Biochemist: The target is an immunoglobulin V-set domain-containing protein from Percomorphaceae: MSLLLHTSRYFYFVILHCIYWSVVSLLNVTQSSYQAEENHNITLEWSFTTKPHTPSDSLYILCEMFTDDLKASKVLYHLHEGVESPESQDEQFSGRVQCDKDVLREGRIRLHVSRLRTEDSGLYLCEVNTDYGANFGKCRLSVSGE

The starting design is a 76-residue minibinder: DDDDDEEEKDELIVAYAFFKRKEARMRNYYKKYGVSELKPKLDRAKILLKEFERAYRAGDTDRARAILAQLAIALA

Backbone model:
Amino acid sequence: MSLLLHTSRYFYFVILHCIYWSVVSLLNVTQSSYQAEENHNITLEWSFTTKPHTPSDSLYILCEMFTDDLKASKVLYHLHEGVESPESQDEQFSGRVQCDKDVLREGRIRLHVSRLRTEDSGLYLCEVNTDYGANFGKCRLSVSGE
Amino acid sequence: DDDDDEEEKDELIVAYAFFKRKEARMRNYYKKYGVSELKPKLDRAKILLKEFERAYRAGDTDRARAILAQLAIALA
Repeated sequence: MSLLLHTSRYFYFVILHCIYWSVVSLLNVTQSSYQAEENHNITLEWSFTTKPHTPSDSLYILCEMFTDDLKASKVLYHLHEGVESPESQDEQFSGRVQCDKDVLREGRIRLHVSRLRTEDSGLYLCEVNTDYGANFGKCRLSVSGE
Repeated sequence: DDDDDEEEKDELIVAYAFFKRKEARMRNYYKKYGVSELKPKLDRAKILLKEFERAYRAGDTDRARAILAQLAIALA
């Protein structure tokens, strides 16, 4: 009984470990790191795979910032069927985010964030959906105080 | 060592965000079409997401990883 229970618990944790690493490998994308000072501006950029002639009105983008304690996730930028959804944006970013639409057809998400605050520090995760599939990009932004 | 810990935490956040978004999409589908098979999955996933947040905040990365694997099963 005791040996059998111990062996079953061991295999259970081994299986969970394998599942976890399978998930991580599916989400393993290059992470850029950005360092900036408070009150400065920065440009965050992610690349995604696209096909020639992808219409902009088929794009879905959701970029969120996660705080290190996971008490909040805050929408930085939201594009639904090619149309910006500013009502989804967290008030923290209101009026401070501009997307460069010209590079979207080249497979790049370029977001200009102005008047940086230390609260903007965190892990940023962008999801891009096209007719050809979903892509993910991530970066870490560290904003230091003056 | 501190860099390894920070990279490991970022991997946990990315996986958490992936499952949180997957749960939200599945919940919207359930609300729209009422597929009864989804209810138990969504109920379990909701619990697991909260348990992940607790484990992550407590620095229990082993438990956090185990919860992510259980989320993968629940939302499969």

Where do they meet?

Structural biologist: Mainly on the target's strands, where hydrophobic Phe66, Leu123, Leu125 and Phe136 lie among charged Glu64, Glu127 and Arg140. Binder helix 1 covers these, helix 2 meets the target loop around Leu70, and helix 3 touches target Leu16 and Tyr20. All structures and binding effects here are computed predictions, not measurements.

Biochemist: What happens with binder Arg57 to Asp and Gln70 to Trp?

Structural biologist: Arg57, in helix 2, hydrogen-bonds to the backbone of target Asp69 and Leu70; Gln70, in helix 3, has no steady partner. The variant is expected to be a weaker binder than its parent, the best design so far. Trp70 hydrogen-bonds to target Tyr12, but Asp57 loses the loop, probably because a carboxylate cannot donate hydrogen bonds.

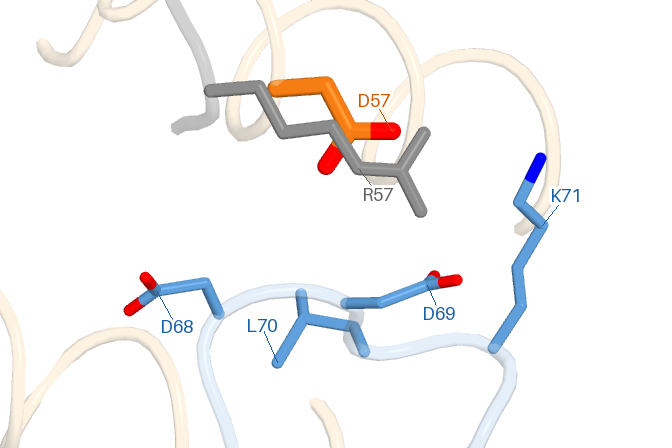
Arg57 to Asp, old side chain gray and new orange, with target Asp68 through Lys71 in blue. The close-ups each come from a single predicted structure, whose polar contacts are dashed; some don't hold up in repeat predictions, and the text doesn't count them.

Biochemist: And Phe52 to Leu with Gln70 to Ile?

Structural biologist: Phe52, in helix 2, rests against target Leu70, while Gln70 is free. A weaker binder is expected. No reliable pose emerges, so it is only a guess that the smaller leucine covers the loop less well.

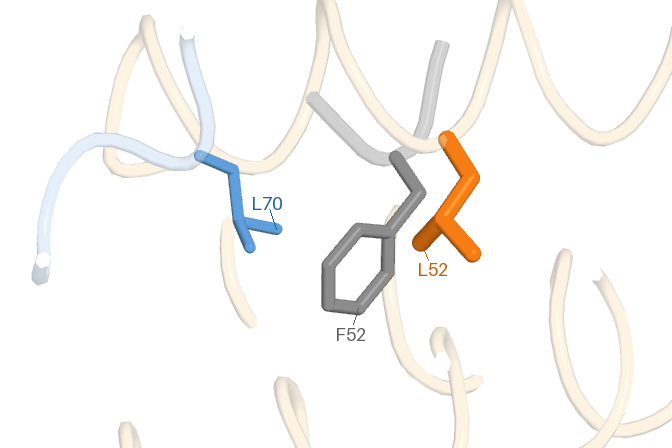
Phe52 to Leu, beside target Leu70.

Biochemist: What about pairing Gln70 to Ile with Glu11 to Met?

Structural biologist: Glu11, in helix 1, grazes target Trp21 and Val24. Predicted binding is about the same, so the parent stays. Met11 makes only glancing contacts, Ile70 meets target Leu16, and binder Asp10 gains a salt bridge to target Lys138. Since Ile70 is tolerated here, losing Phe52 probably caused the previous setback.

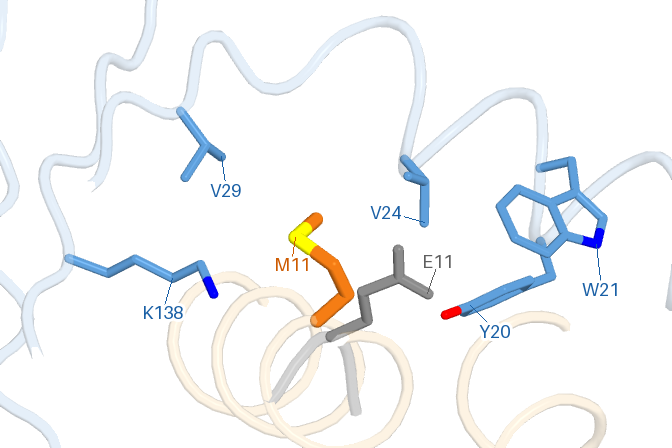
Glu11 to Met, near target Tyr20, Trp21, Val24 and Lys138.

Biochemist: In helix 3, how do Leu68 to Ile and Ile73 to Phe fare?

Structural biologist: Leu68 lies against target Tyr20, and Ile73 brushes target Leu16. This variant is expected to bind much like the parent and is not kept. Ile68 touches target Tyr20 and Val23, and Phe73 reaches target Ile19, so extra hydrophobic contact here seems to buy little.

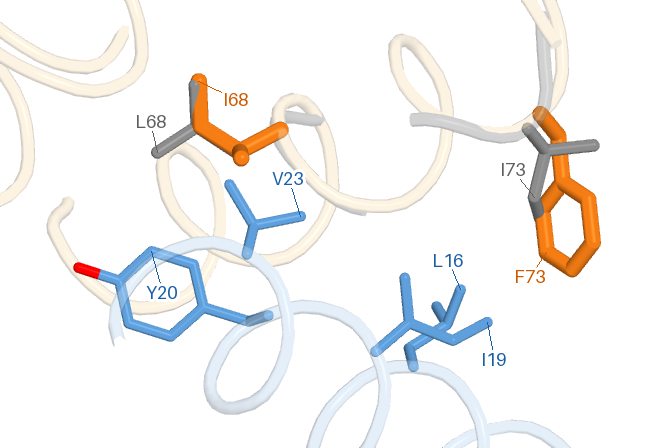
Leu68 to Ile and Ile73 to Phe, with target Leu16, Ile19, Tyr20 and Val23.

Biochemist: And Ala17 to Leu with Phe19 to Val, in helix 1?

Structural biologist: Ala17 sits against target Phe66; Phe19 has no lasting target contact. The result is expected to be a far weaker binder, and it cannot be placed confidently. Leucine may be too bulky for that space, though losing Phe19 could also disturb the binder's own fold.

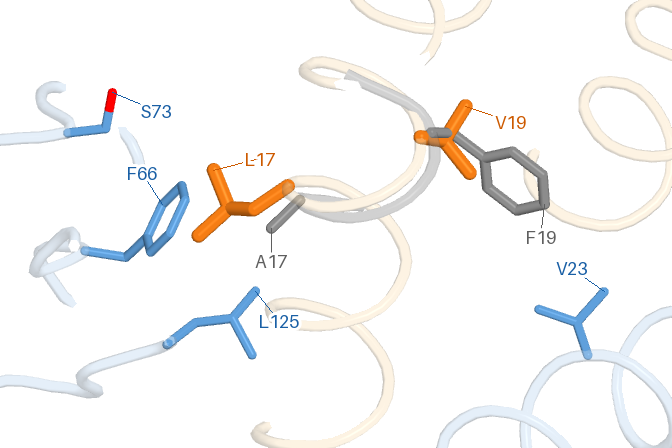
Ala17 to Leu and Phe19 to Val, with target Val23, Phe66, Ser73 and Leu125.

Biochemist: What of Ile13 to Met with Arg57 to Tyr?

Structural biologist: Ile13, in helix 1, nestles among target Phe66, Leu70 and Leu123, while Arg57 holds the loop backbone. This is expected to be a weaker binder. Met13 keeps those neighbors and adds target Asp68; Tyr57 bonds to target Leu70 but not Asp69. The lost bond or methionine's greater flexibility could be responsible.

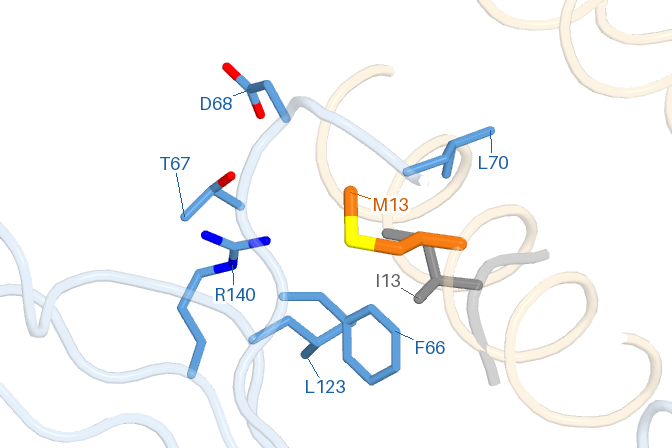
Ile13 to Met, among target Phe66, Asp68, Leu70 and Leu123.

Biochemist: And Arg21 to Trp with Arg65 to Phe?

Structural biologist: Arg21, in helix 1, forms salt bridges with target Glu64 and Glu127 and hydrogen-bonds to the Leu125 backbone. Arg65, in helix 3, leans on target Tyr20. The pair is expected to give a weaker binder. There is no dependable pose, but tryptophan may sacrifice the salt bridges without fitting well enough to compensate.

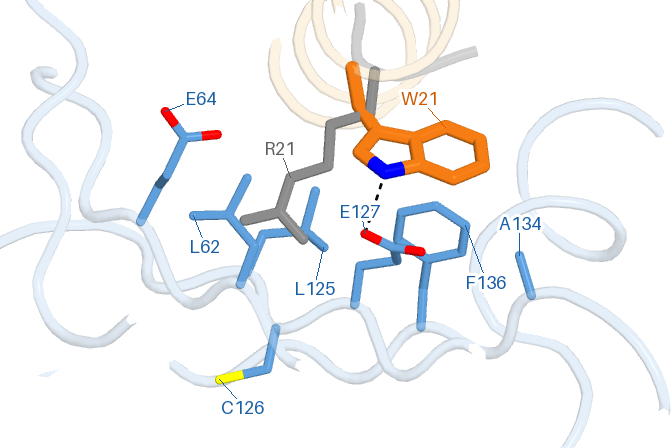
Arg21 to Trp, with target Glu64, Leu125, Glu127 and Phe136.

Biochemist: How about Asp10 to Glu and Val14 to Glu?

Structural biologist: Both are in helix 1. Asp10 contacts target Gln31 and Leu123 and pairs with Arg140; Val14 touches target Leu27. This variant is expected to be a stronger binder and becomes the parent. The pose shifts, both glutamates form salt bridges with target Lys138, and Glu10 retains Arg140. Glu14 also touches target Leu125, and binder Lys20 pairs with target Glu64. Better charge matching probably helps, though neither change can be credited alone.

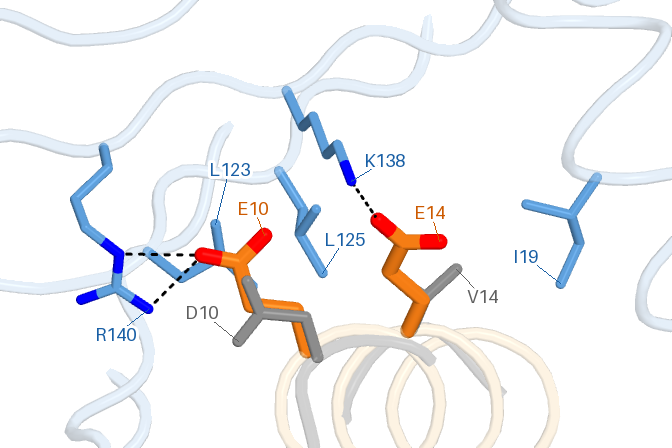
Asp10 to Glu and Val14 to Glu, with target Leu123, Leu125, Lys138 and Arg140.

Biochemist: From that parent, what do Glu14 to Thr and Phe18 to Ile do?

Structural biologist: Glu14 engages target Leu125 and Lys138, while Phe18, a helical turn away, only skims target Ile19. A weaker binder is expected. The pose moves and Ile18 meets target Val23 and Phe136, but the salt bridges from binder positions 14 and 20 disappear. Short, neutral threonine apparently cannot stand in for glutamate.

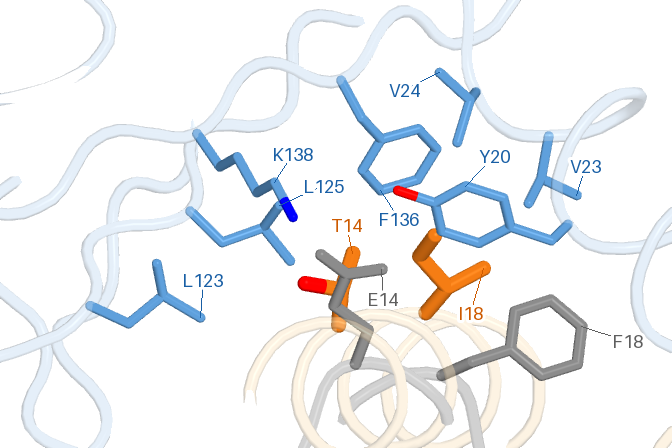
Glu14 to Thr and Phe18 to Ile, with target Val23, Leu125, Phe136 and Lys138.

Biochemist: And Phe18 to Ile with Arg65 to Lys?

Structural biologist: Phe18 has just that light contact, and Arg65 has no steady partner in this parent. This too is expected to be a weaker binder. Ile18 touches target Val23 and Lys65 grazes target Tyr12, but binder Glu10 and Lys20 lose their bridges to target Lys138 and Glu64, respectively. The cost may therefore be indirect.

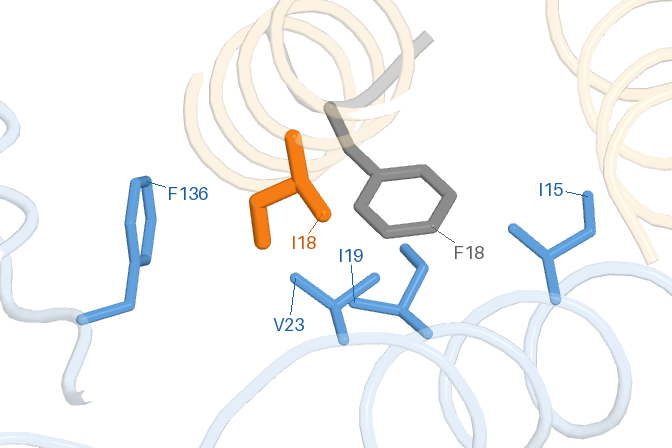
Phe18 to Ile, near target Ile19, Val23 and Phe136.

Biochemist: What about Ala17 to Gly with Arg21 to Phe?

Structural biologist: Ala17 touches target Phe66; Arg21 contacts target Leu62 and Leu125 and bridges Glu64 and Glu127. The variant is expected to be a far stronger binder, and both changes enter the parent. Phe21 spreads across target Leu62, Glu64, Phe66, Leu125, Cys126, Glu127 and Phe136, while Gly17 makes little contact. Despite its glutamates, this patch seems to reward a flat hydrophobic ring, with glycine perhaps making room. The earlier tryptophan is larger and has Ala17 beside it.

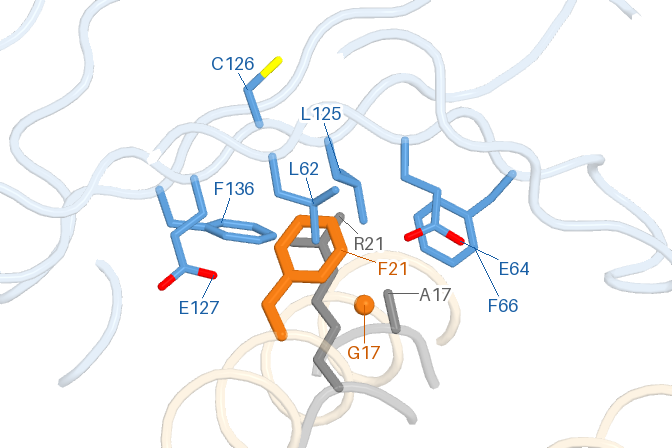
Arg21 to Phe and Ala17 to Gly, with target Leu62, Phe66, Leu125 and Phe136.

Biochemist: And Glu10 to Asp with Glu53 to Phe?

Structural biologist: Glu10 touches target Leu123 and pairs with Arg140; Glu53, in helix 2, brushes target Leu70. A far weaker binder is expected. With no trustworthy pose, contacts cannot tell us whether the shorter acid or the new ring is responsible.

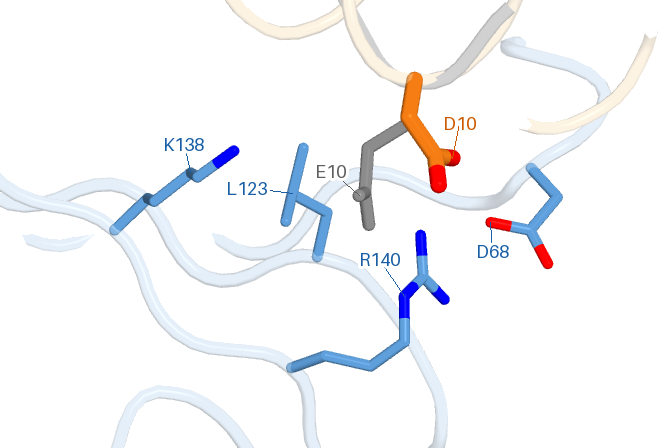
Glu10 to Asp, with target Asp68, Leu123, Lys138 and Arg140.

Biochemist: Suppose Glu10 to Asp comes with Phe21 to Arg?

Structural biologist: Glu10 has those same partners, and Phe21 covers the patch around target Leu125. This variant is expected to be a far weaker binder. In a shifted pose, Asp10 keeps both partners and Arg21 regains its salt bridges, but position 21 loses target Phe66 and Phe136. That suggests the ring's packing outweighs those charge pairs.

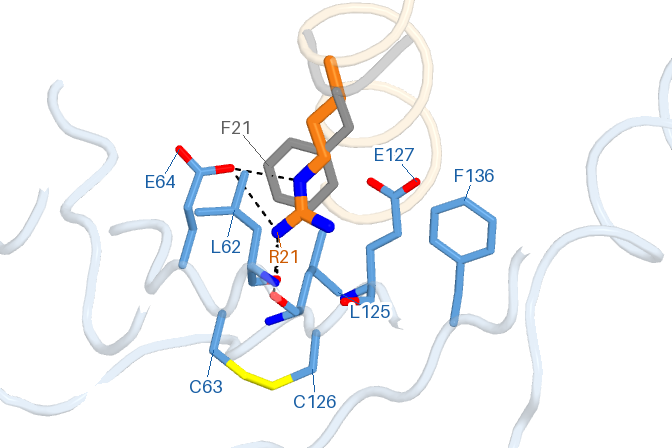
Phe21 to Arg, with target Leu62, Glu64, Leu125, Glu127 and Phe136.

Biochemist: How do Phe19 to Gly and Tyr56 to Gln fare?

Structural biologist: Phe19 has no steady target partner. Tyr56, in helix 2, hydrogen-bonds to the target's Asp68 backbone and lies against Asp69 and Leu70. The expectation is a far weaker binder, with no reliable placement. Glutamine may lose the ring's hold on the loop, and glycine may destabilize helix 1.

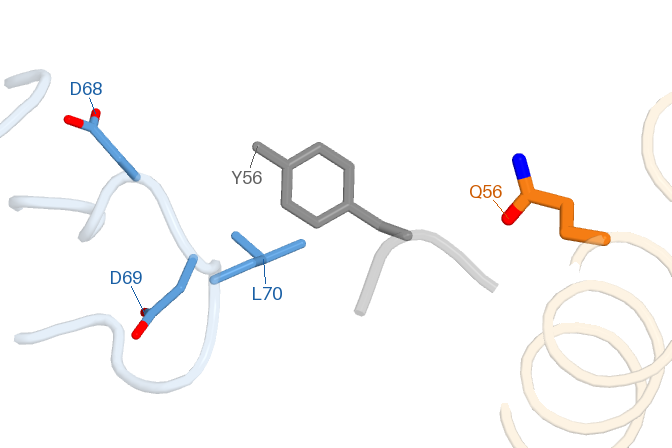
Tyr56 to Gln, beside target Asp68, Asp69 and Leu70.

Biochemist: And Phe18 to Tyr with Phe21 to Arg?

Structural biologist: Both rings touch target Phe136, with Phe21 spanning the wider patch. This is expected to be a far weaker binder. The pose shifts; Tyr18 keeps target Phe136 and adds Val23, whereas Arg21 engages only target Glu64 and Leu125. Both variants that restore arginine fall sharply, which points to the loss of Phe21.

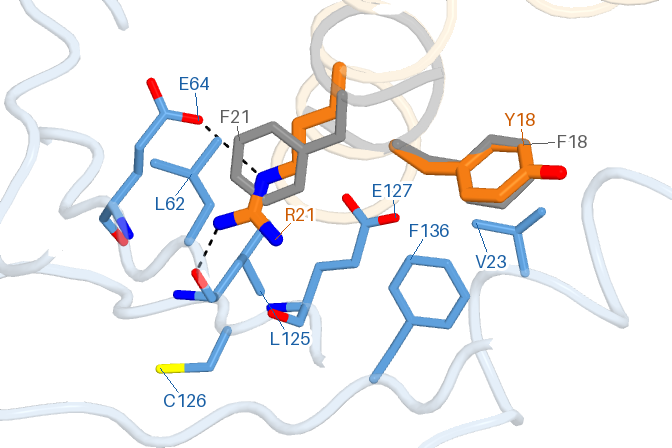
Phe21 to Arg and Phe18 to Tyr, with target Val23, Glu64, Leu125 and Phe136.

Biochemist: What happens with Glu14 to Asp and Arg25 to Leu?

Structural biologist: Glu14 touches target Trp21 and pairs with Lys138; Arg25, further along helix 1, pairs with target Glu127. A far weaker binder is expected, and its pose is uncertain. Aspartate may not reach its partner, and leucine cannot form a salt bridge, so either change could contribute.

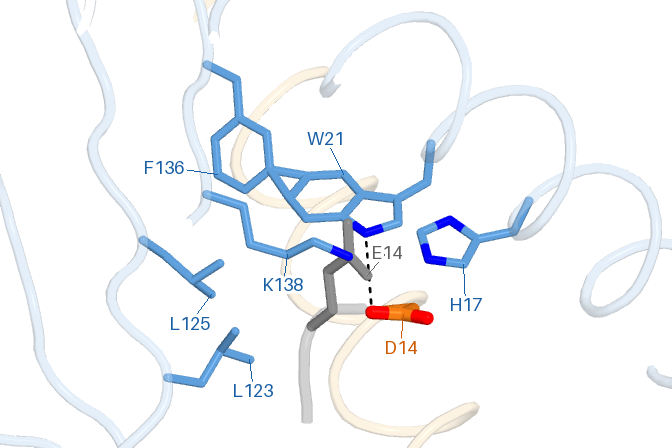
Glu14 to Asp, with target Trp21, Leu125 and Lys138.

Biochemist: And Glu10 to Asp with Gly17 to Ala?

Structural biologist: Glu10 meets target Leu123 and Arg140, while Gly17 grazes target Phe66, Leu125 and Phe136. The variant is expected to be a weaker binder. Asp10 keeps its partners but sits near the like charge of target Asp68, and Ala17 rests on target Phe66 and Leu125. Repulsion or crowding might explain it. The other variants that restore Asp10 fall further, suggesting that Phe53 and Arg21 carry costs of their own.

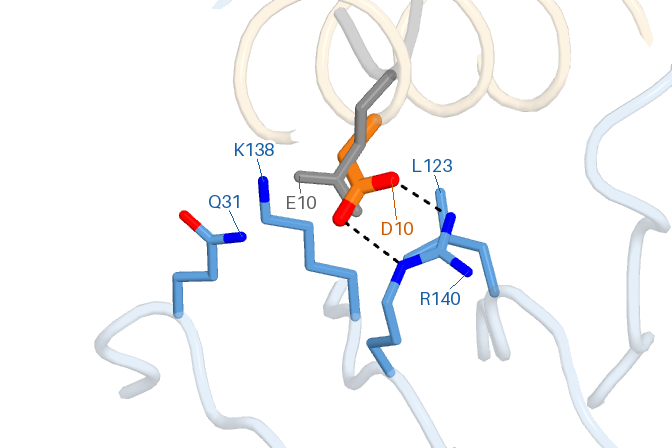
Glu10 to Asp, with target Gln31, Leu123, Lys138 and Arg140.

Biochemist: Which design comes out best overall?

Structural biologist: The one carrying Asp10 to Glu, Val14 to Glu, Ala17 to Gly and Arg21 to Phe: DDDDDEEEKEELIEAYGFFKFKEARMRNYYKKYGVSELKPKLDRAKILLKEFERAYRAGDTDRARAILAQLAIALA

It is expected to be a far stronger binder than the starting design, and its interface is confidently predicted.

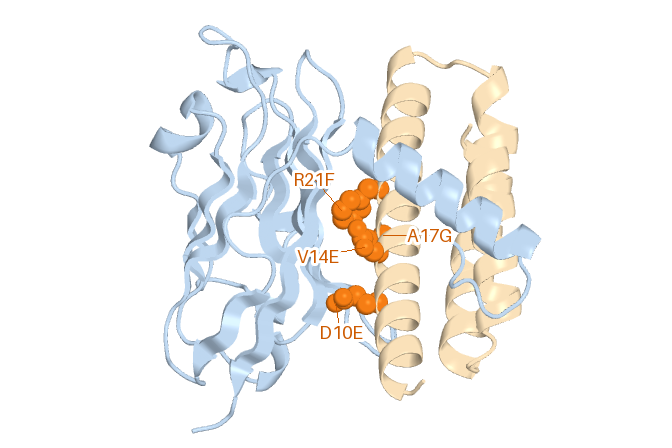
The final complex, target pale blue and binder pale orange, with side chains that differ from the start as orange spheres.

Biochemist: So what does this target want from a binder?

Structural biologist: The predictions favor a helix with a hydrophobic center: binder Phe21 on the target patch of Leu62, Phe66, Leu125 and Phe136, tiny Gly17 beside it, and Ile13 against target Phe66 and Leu123. Around that they favor long, complementary charges, with binder Glu10 and Glu14 facing target Arg140 and Lys138, and binder Lys20, Arg25 and Lys32 facing target Glu64, Glu127 and Glu81. On helix 2, aromatic Phe52 and Tyr56 and the hydrogen-bond donor Arg57 hold the target's Leu70 loop.

They disfavor variants with arginine or tryptophan at binder position 21, bulk at 17, shorter side chains at 10 and 14, or replacements for the loop-holding residues, and they show little return on extra hydrophobic contact from helix 3. Because the changes come in pairs, each single-position preference remains an inference.